Student: My target is a BPSL0761 family protein from Pseudomonas tohonis, possibly just one domain of it.

Its sequence is MTMPNERTRSVIQTAVFLKQLSRMGDLPASIQSEATRLLRHFPSAEEIYDLGRFEEYLENSVSSEPNRELRIHLHNRMFSSS

My starting minibinder is PLSSEQRLVVDGYGFTLFRKLKKAREKGSKKLEEEAEKEAESIVETLKKQFPGNDLIIRVFRVIFEILKKMQ

Structure prediction before any mutation:
Amino acid sequence: MTMPNERTRSVIQTAVFLKQLSRMGDLPASIQSEATRLLRHFPSAEEIYDLGRFEEYLENSVSSEPNRELRIHLHNRMFSSS
Amino acid sequence: PLSSEQRLVVDGYGFTLFRKLKKAREKGSKKLEEEAEKEAESIVETLKKQFPGNDLIIRVFRVIFEILKKMQ
Repeated sequence: MTMPNERTRSVIQTAVFLKQLSRMGDLPASIQSEATRLLRHFPSAEEIYDLGRFEEYLENSVSSEPNRELRIHLHNRMFSSS
Repeated sequence: PLSSEQRLVVDGYGFTLFRKLKKAREKGSKKLEEEAEKEAESIVETLKKQFPGNDLIIRVFRVIFEILKKMQ
């Protein structure tokens, strides 16, 4: 089971890795092109931290929700705010 | 319970509205608040098309939006 801070760090570090691949001149051009393509829509660190803030706000706000299925959904965080 | 795919979709829409409402509150903009309301209704229609007959995903999204509207 991946903890939110571990997932957040992994996503941020993946962007760093893809940037390195896109600039590495001794790689096949197809690999450099694929890294560039993936980066085009890859989330920034700030966007990932905002996702963590969104999830923390929802988690902190659902304690009064009477429907169990809604509480379970809104309780499970994927990302961290820092 | 919602599937992992369904959860990711509803959270993505919720996150989009989270950022809009945060900006609306920072600017004190009633226009941006109204745009977020209109977008939320459009999202409900989109979810009905993506997941026909799934009342739970609609209810989860609506609860998320109500929670977001109370954000300080």

What is the site like?

Tutor: It is mostly helical. The target offers a hydrophobic patch, including Leu51, Phe54, Tyr57, Leu58 and Leu70, flanked by acidic Glu47 and Asp50 and by a loop around Leu74 and His75. The binder meets it with its first and third helices. Every structure and outcome here is computed, not measured.

Student: Each round mutates the incumbent, the best binder so far. Tell me whether Phe15 to Ala leaves binding better or worse.

Tutor: Neither; predicted binding is about equal. In the first helix, Phe15 lies against target Asp50, Leu51 and Phe54, and alanine keeps the latter two. Other contacts shift, with binder Arg7 and Leu8 reaching target Met78 and Phe79, which may compensate.

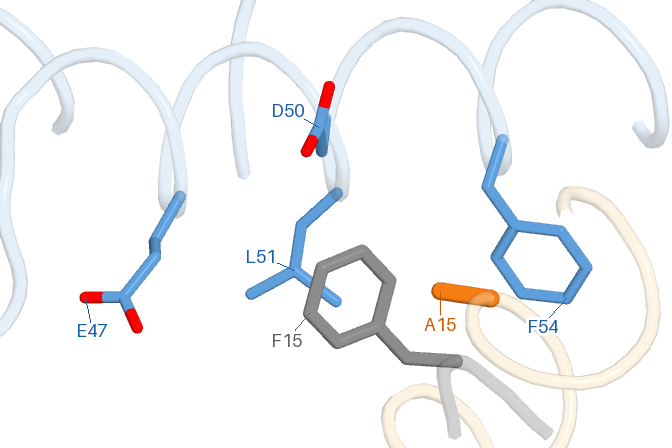
Phe15 to Ala near target Asp50, Leu51 and Phe54, with the old side chain gray, the new orange and target residues blue. In every panel, a dashed line is a polar contact in that particular model; the discussion ignores those that don't recur across predictions.

Student: Does the Phe15 to Ile variant hold the target more tightly?

Tutor: Seemingly not; its predicted grip loosens. Isoleucine keeps the same target partners as alanine, so losing Asp50 cannot explain the difference. Its branched shape may fit poorly.

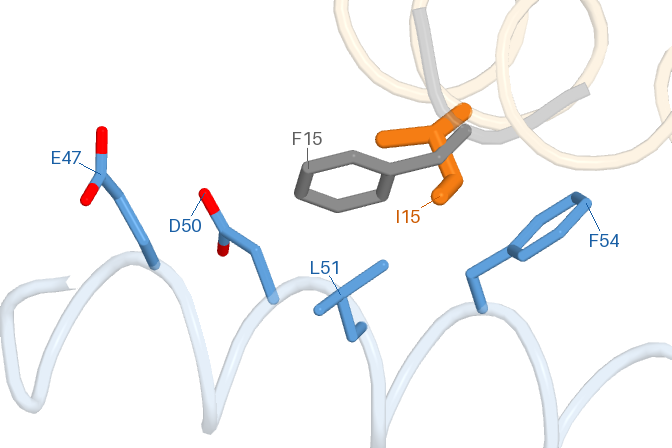
Phe15 to Ile near target Asp50, Leu51 and Phe54.

Student: Predict which way Leu68 to Tyr shifts affinity.

Tutor: Sharply downward, by the prediction. Leu68, in the third helix, nestles against target Phe54 and Tyr57. With tyrosine no reliable complex emerges, perhaps because a large, polar-tipped ring cannot fit there.

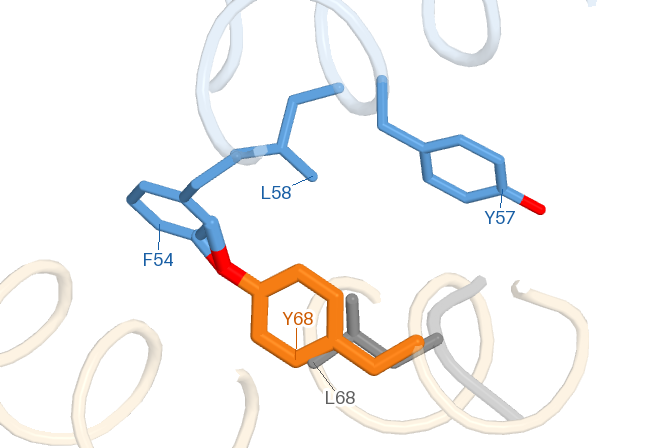
Leu68 to Tyr near target Phe54, Tyr57 and Leu58.

Student: Would Arg19 to Tyr strengthen the grip?

Tutor: No, it is predicted to weaken it. Arg19, in the first helix, forms salt bridges with target Glu47 and Asp50. Uncharged tyrosine only grazes Asp50, suggesting this acidic edge favors a positive partner.

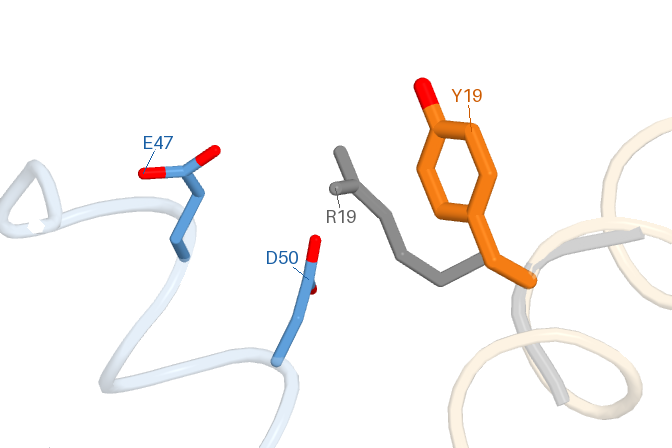
Arg19 to Tyr near target Glu47 and Asp50.

Student: Is Gly14 to Pro better or worse than the incumbent?

Tutor: Far worse, as modelled. Gly14 just brushes target Phe54, and the variant has no dependable bound arrangement. Proline lacks a backbone NH and probably disrupts the first helix.

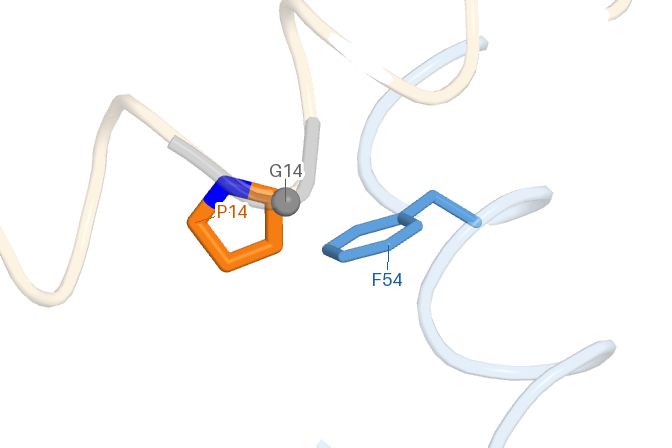
Gly14 to Pro, laid onto the earlier design's pose, near target Phe54.

Student: Does Lys22 to Leu hold on more tightly?

Tutor: Seemingly not; the computed grip stays similar. Lys22, further along that helix, pairs with target Asp50 but sits near positive Arg53. Leucine makes no lasting contact, so the lost attraction and repulsion may cancel.

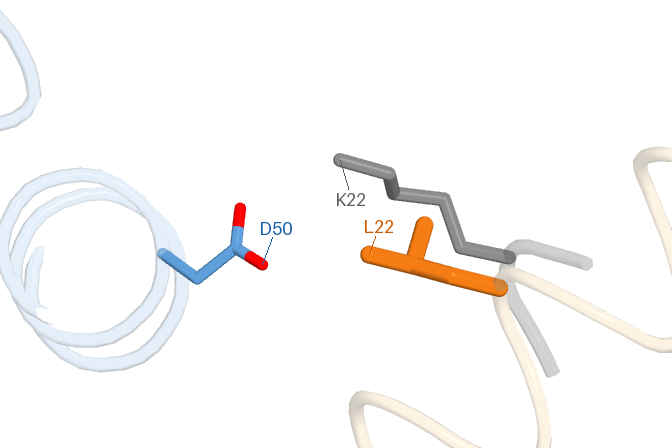
Lys22 to Leu near target Asp50.

Student: Which way does Leu68 to Phe move affinity?

Tutor: Downward; predicted affinity drops. The ring keeps target Phe54 and Tyr57 and adds Leu58, but binder Ile67 loses its backbone hydrogen bond to Tyr57. The extra bulk may displace the helix.

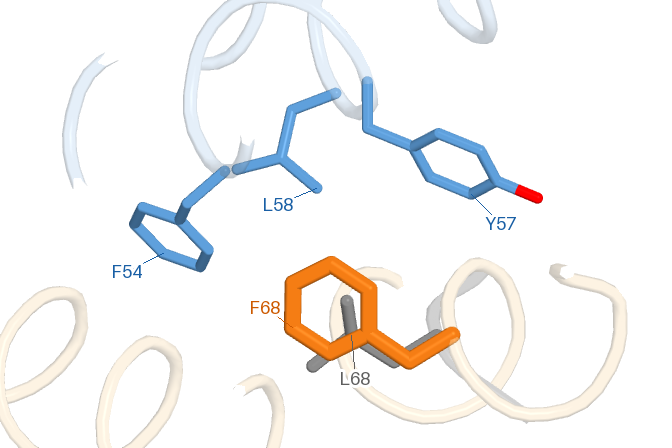
Leu68 to Phe near target Phe54, Tyr57 and Leu58.

Student: Would Lys70 to Tyr strengthen binding?

Tutor: No, it weakens the modelled grip. Either side chain, late in the third helix, only skims target Tyr57. Binder Phe18 gains contact with target Asp50, but nothing in the contacts explains the decline.

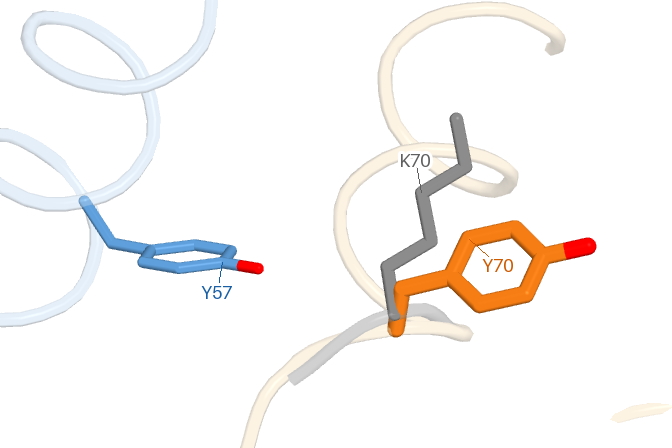
Lys70 to Tyr near target Tyr57.

Student: Tell me whether Arg59 to Trp binds better or worse.

Tutor: Neither; computed binding looks about equal. Arg59, in the third helix, lightly touches target Asn67 and Leu70. Tryptophan's broad ring rests on both, to no evident benefit.

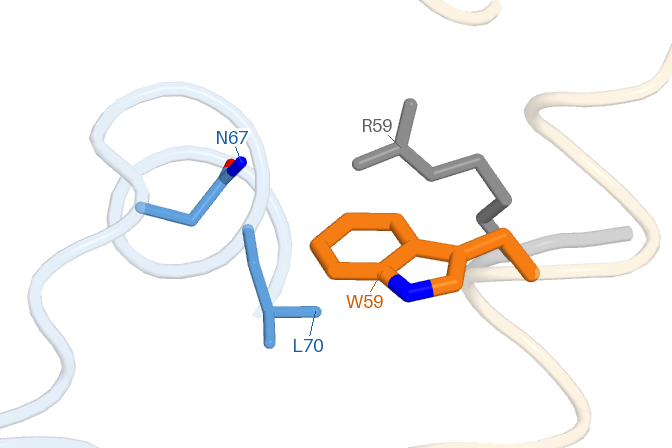
Arg59 to Trp near target Asn67 and Leu70.

Student: Does Arg59 to Phe tighten the hold?

Tutor: Seemingly not; the predicted grip loosens greatly, and no trustworthy placement is found. Tryptophan is larger and also uncharged, so neither bulk nor lost charge alone accounts for it. The cause is unclear.

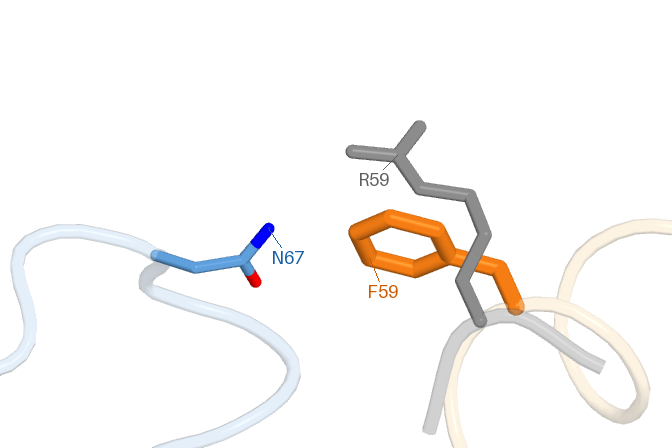
Arg59 to Phe near target Asn67.

Student: Predict how Phe18 to Ala shifts affinity.

Tutor: In neither direction; it is expected to stay level. Phe18, in the first helix, covers target Arg53 and Phe54, while alanine keeps only Phe54. Some polar links disappear, but binder Arg7 gains a salt bridge to target Glu55, possibly offsetting them.

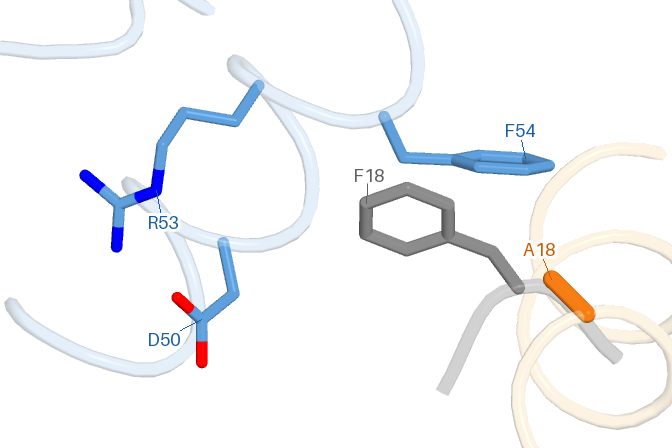
Phe18 to Ala near target Asp50, Arg53 and Phe54.

Student: Would Leu68 to Ala strengthen the grip?

Tutor: No, predicted binding weakens. Alanine falls short of target Phe54 and Tyr57, and binder Ile67 also lets go of Tyr57. With smaller and larger replacements both losing, leucine appears well sized for this spot.

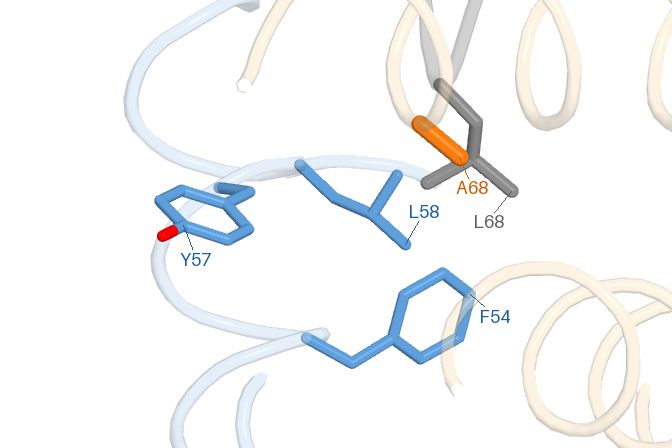
Leu68 to Ala near target Phe54, Tyr57 and Leu58.

Student: Does Pro1 to Val leave binding better or worse?

Tutor: Neither, in the prediction. Pro1, in the opening loop, grazes target Glu69. Valine leans on it and adds a backbone hydrogen bond, but a mobile chain end may gain little from that.

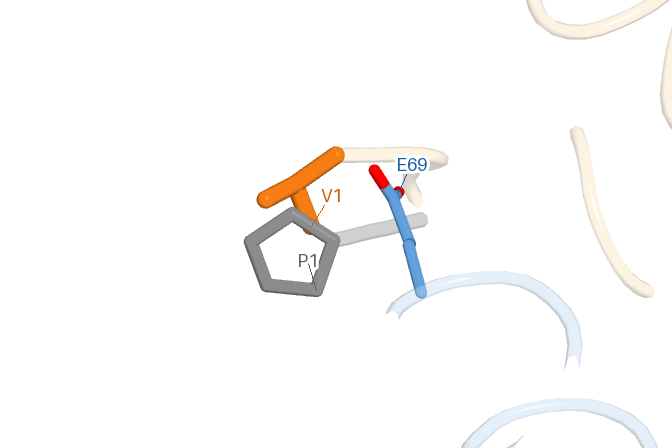
Pro1 to Val near target Glu69.

Student: Does the Gly14 to Ile variant hold more tightly?

Tutor: Seemingly not; its modelled grip loosens. Isoleucine presses on target Phe54, while binder Phe15 loses that ring and binder Asp11 loses its hydrogen bond to target His73. The added side chain probably crowds its neighbors.

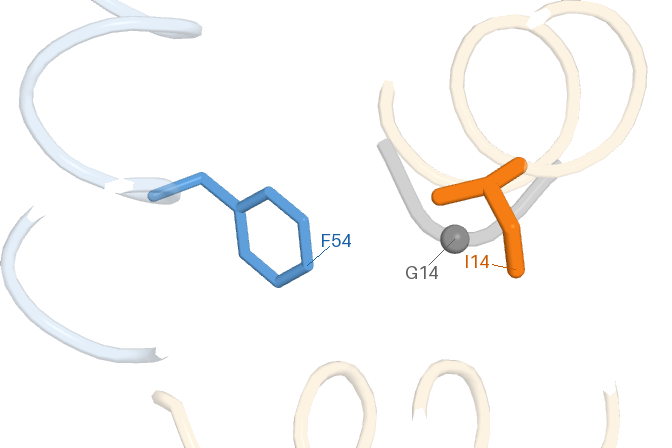
Gly14 to Ile near target Phe54.

Student: Which way does Asp11 to Gln shift affinity?

Tutor: Upward; predicted affinity rises, making this the new incumbent. Asp11, in the first helix, hydrogen-bonds to target His73 but lies near negative Glu55. Neutral glutamine only brushes target Phe54, His73 and Asn76, and binder Leu2 gains a backbone hydrogen bond to His73. Relief of charge repulsion is a plausible reason.

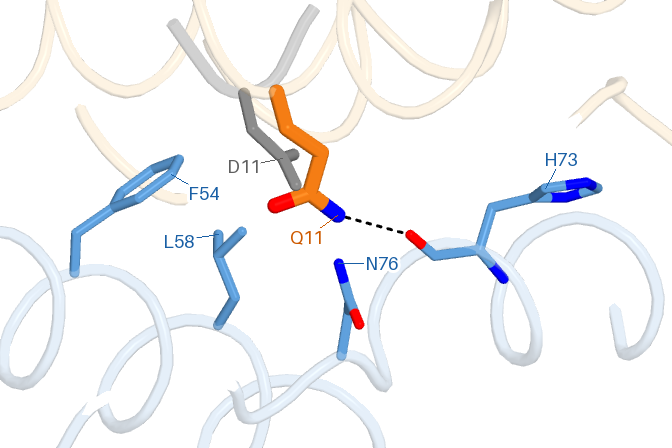
Asp11 to Gln near target Phe54, Leu58, His73 and Asn76.

Student: With Gln11 carried forward, would Lys23 to Glu strengthen binding?

Tutor: No, predicted binding stays roughly where it is. Neither side chain at this first-helix position keeps contact with the target, which probably makes the charge reversal tolerable.

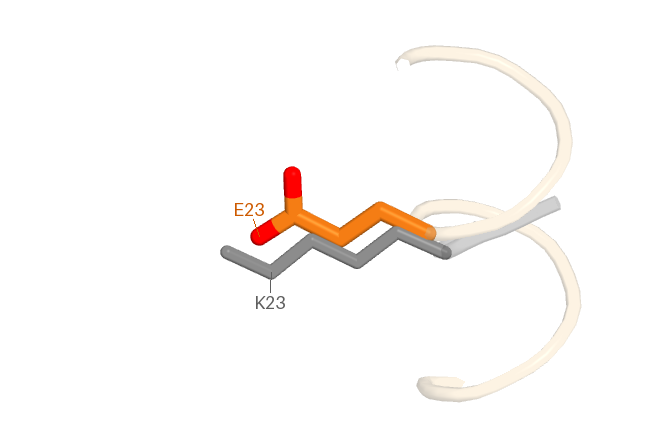
Lys23 to Glu, with no target residue close enough to draw.

Student: Tell me whether Pro1 to Ser is better or worse.

Tutor: Neither; modelled binding is about equal. In this incumbent, proline skims target Glu69 and His73, and serine only His73. Such faint contacts seem to matter little.

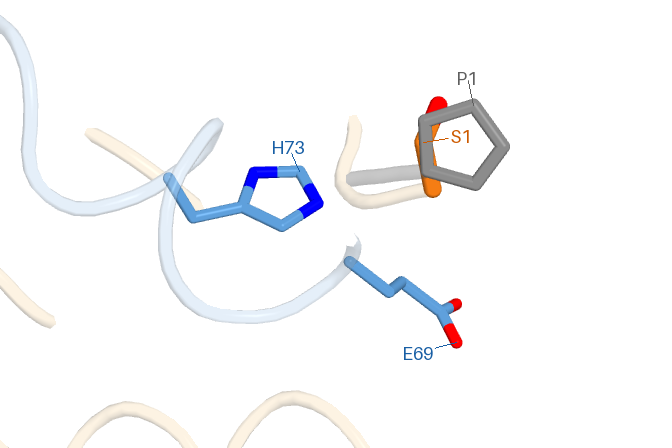
Pro1 to Ser near target Glu69 and His73.

Student: Does Asp55 to Glu hold on more tightly?

Tutor: Seemingly not; the computed grip stays similar. This third-helix position keeps its negative charge and has no persistent target partner at either length.

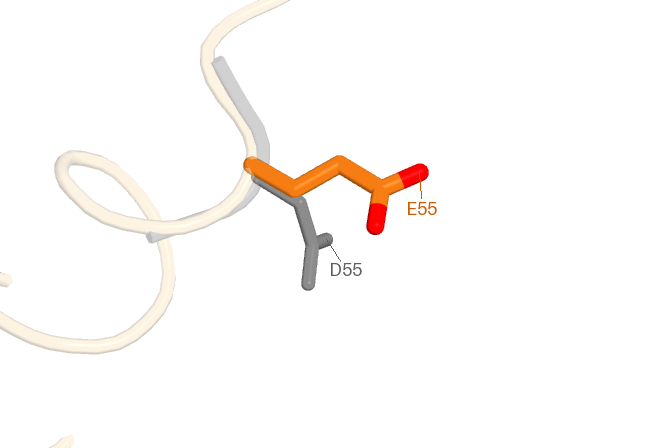
Asp55 to Glu, with no target residue close enough to draw.

Student: Predict which way Val63 to Thr shifts affinity.

Tutor: Strongly upward, by the prediction, so it becomes the incumbent. In the Gln11 design, Val63 of the third helix contacts target Glu65 and Leu74, whereas threonine settles on Leu70. Binder Arg7 and Gln11 now meet Leu74, and Gln11 hydrogen-bonds to the target's His75 backbone, although binder Arg19 loses its salt bridge to target Glu47 and binder Leu56 leaves target Glu69. Swapping a methyl for a hydroxyl keeps the shape while adding polarity, which may let the target's loop seat differently.

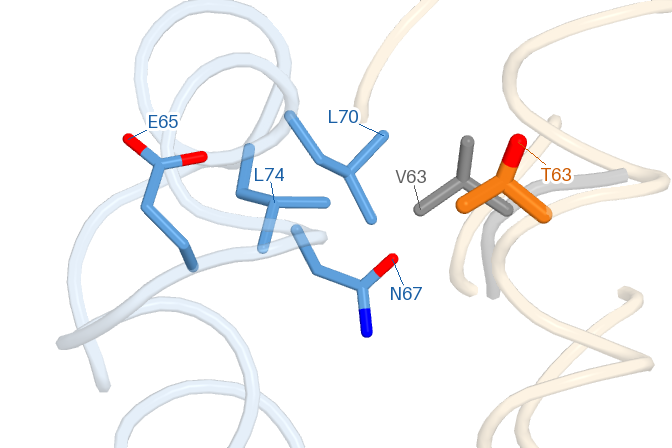
Val63 to Thr near target Glu65, Asn67, Leu70 and Leu74.

Student: Which design is best overall?

Tutor: The one carrying Asp11 to Gln and Val63 to Thr. It is predicted to bind far better than the start, with a confidently modelled interface.

Its sequence is PLSSEQRLVVQGYGFTLFRKLKKAREKGSKKLEEEAEKEAESIVETLKKQFPGNDLIIRVFRTIFEILKKMQ

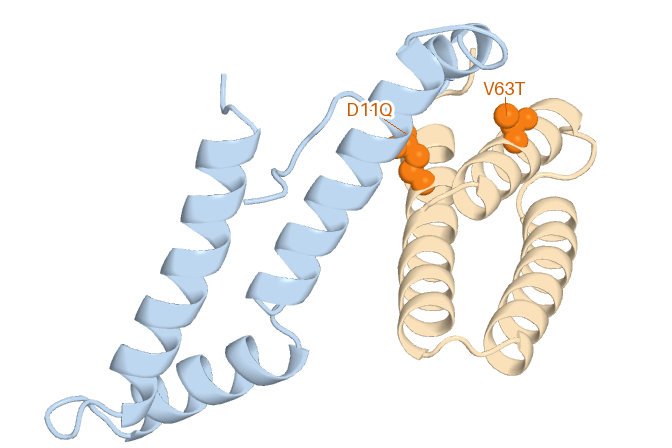
The final complex, target pale blue and binder pale orange, with side chains that differ from the start as orange spheres.

Student: So what does this target want from a binder?

Tutor: The predictions favor a closely fitted hydrophobic center with polar edges. Binder Leu68 suits target Phe54 and Tyr57, supported by Ile67 and Met71 on Tyr57, Ile64 on Leu58 and Val60 on Leu70, though these four go untested. Binder Phe15 and Phe18 also cover target Phe54, yet either tolerates alanine.

At the edges, they favor positive Arg19 facing target Asp50, neutral Gln11 against the target's Leu74 and His75, and small, polar Thr63 on target Leu70, the last tested only alongside Gln11. Binder positions 1, 22, 23 and 55 accept the changes tried.

In the binder, they argue against a negative charge at 11, proline or bulk at 14, isoleucine at 15, tyrosine at 19 or 70, phenylalanine at 59, and either rings or alanine at 68. Added contact alone does not reliably improve predicted binding; fit and charge seem to matter more.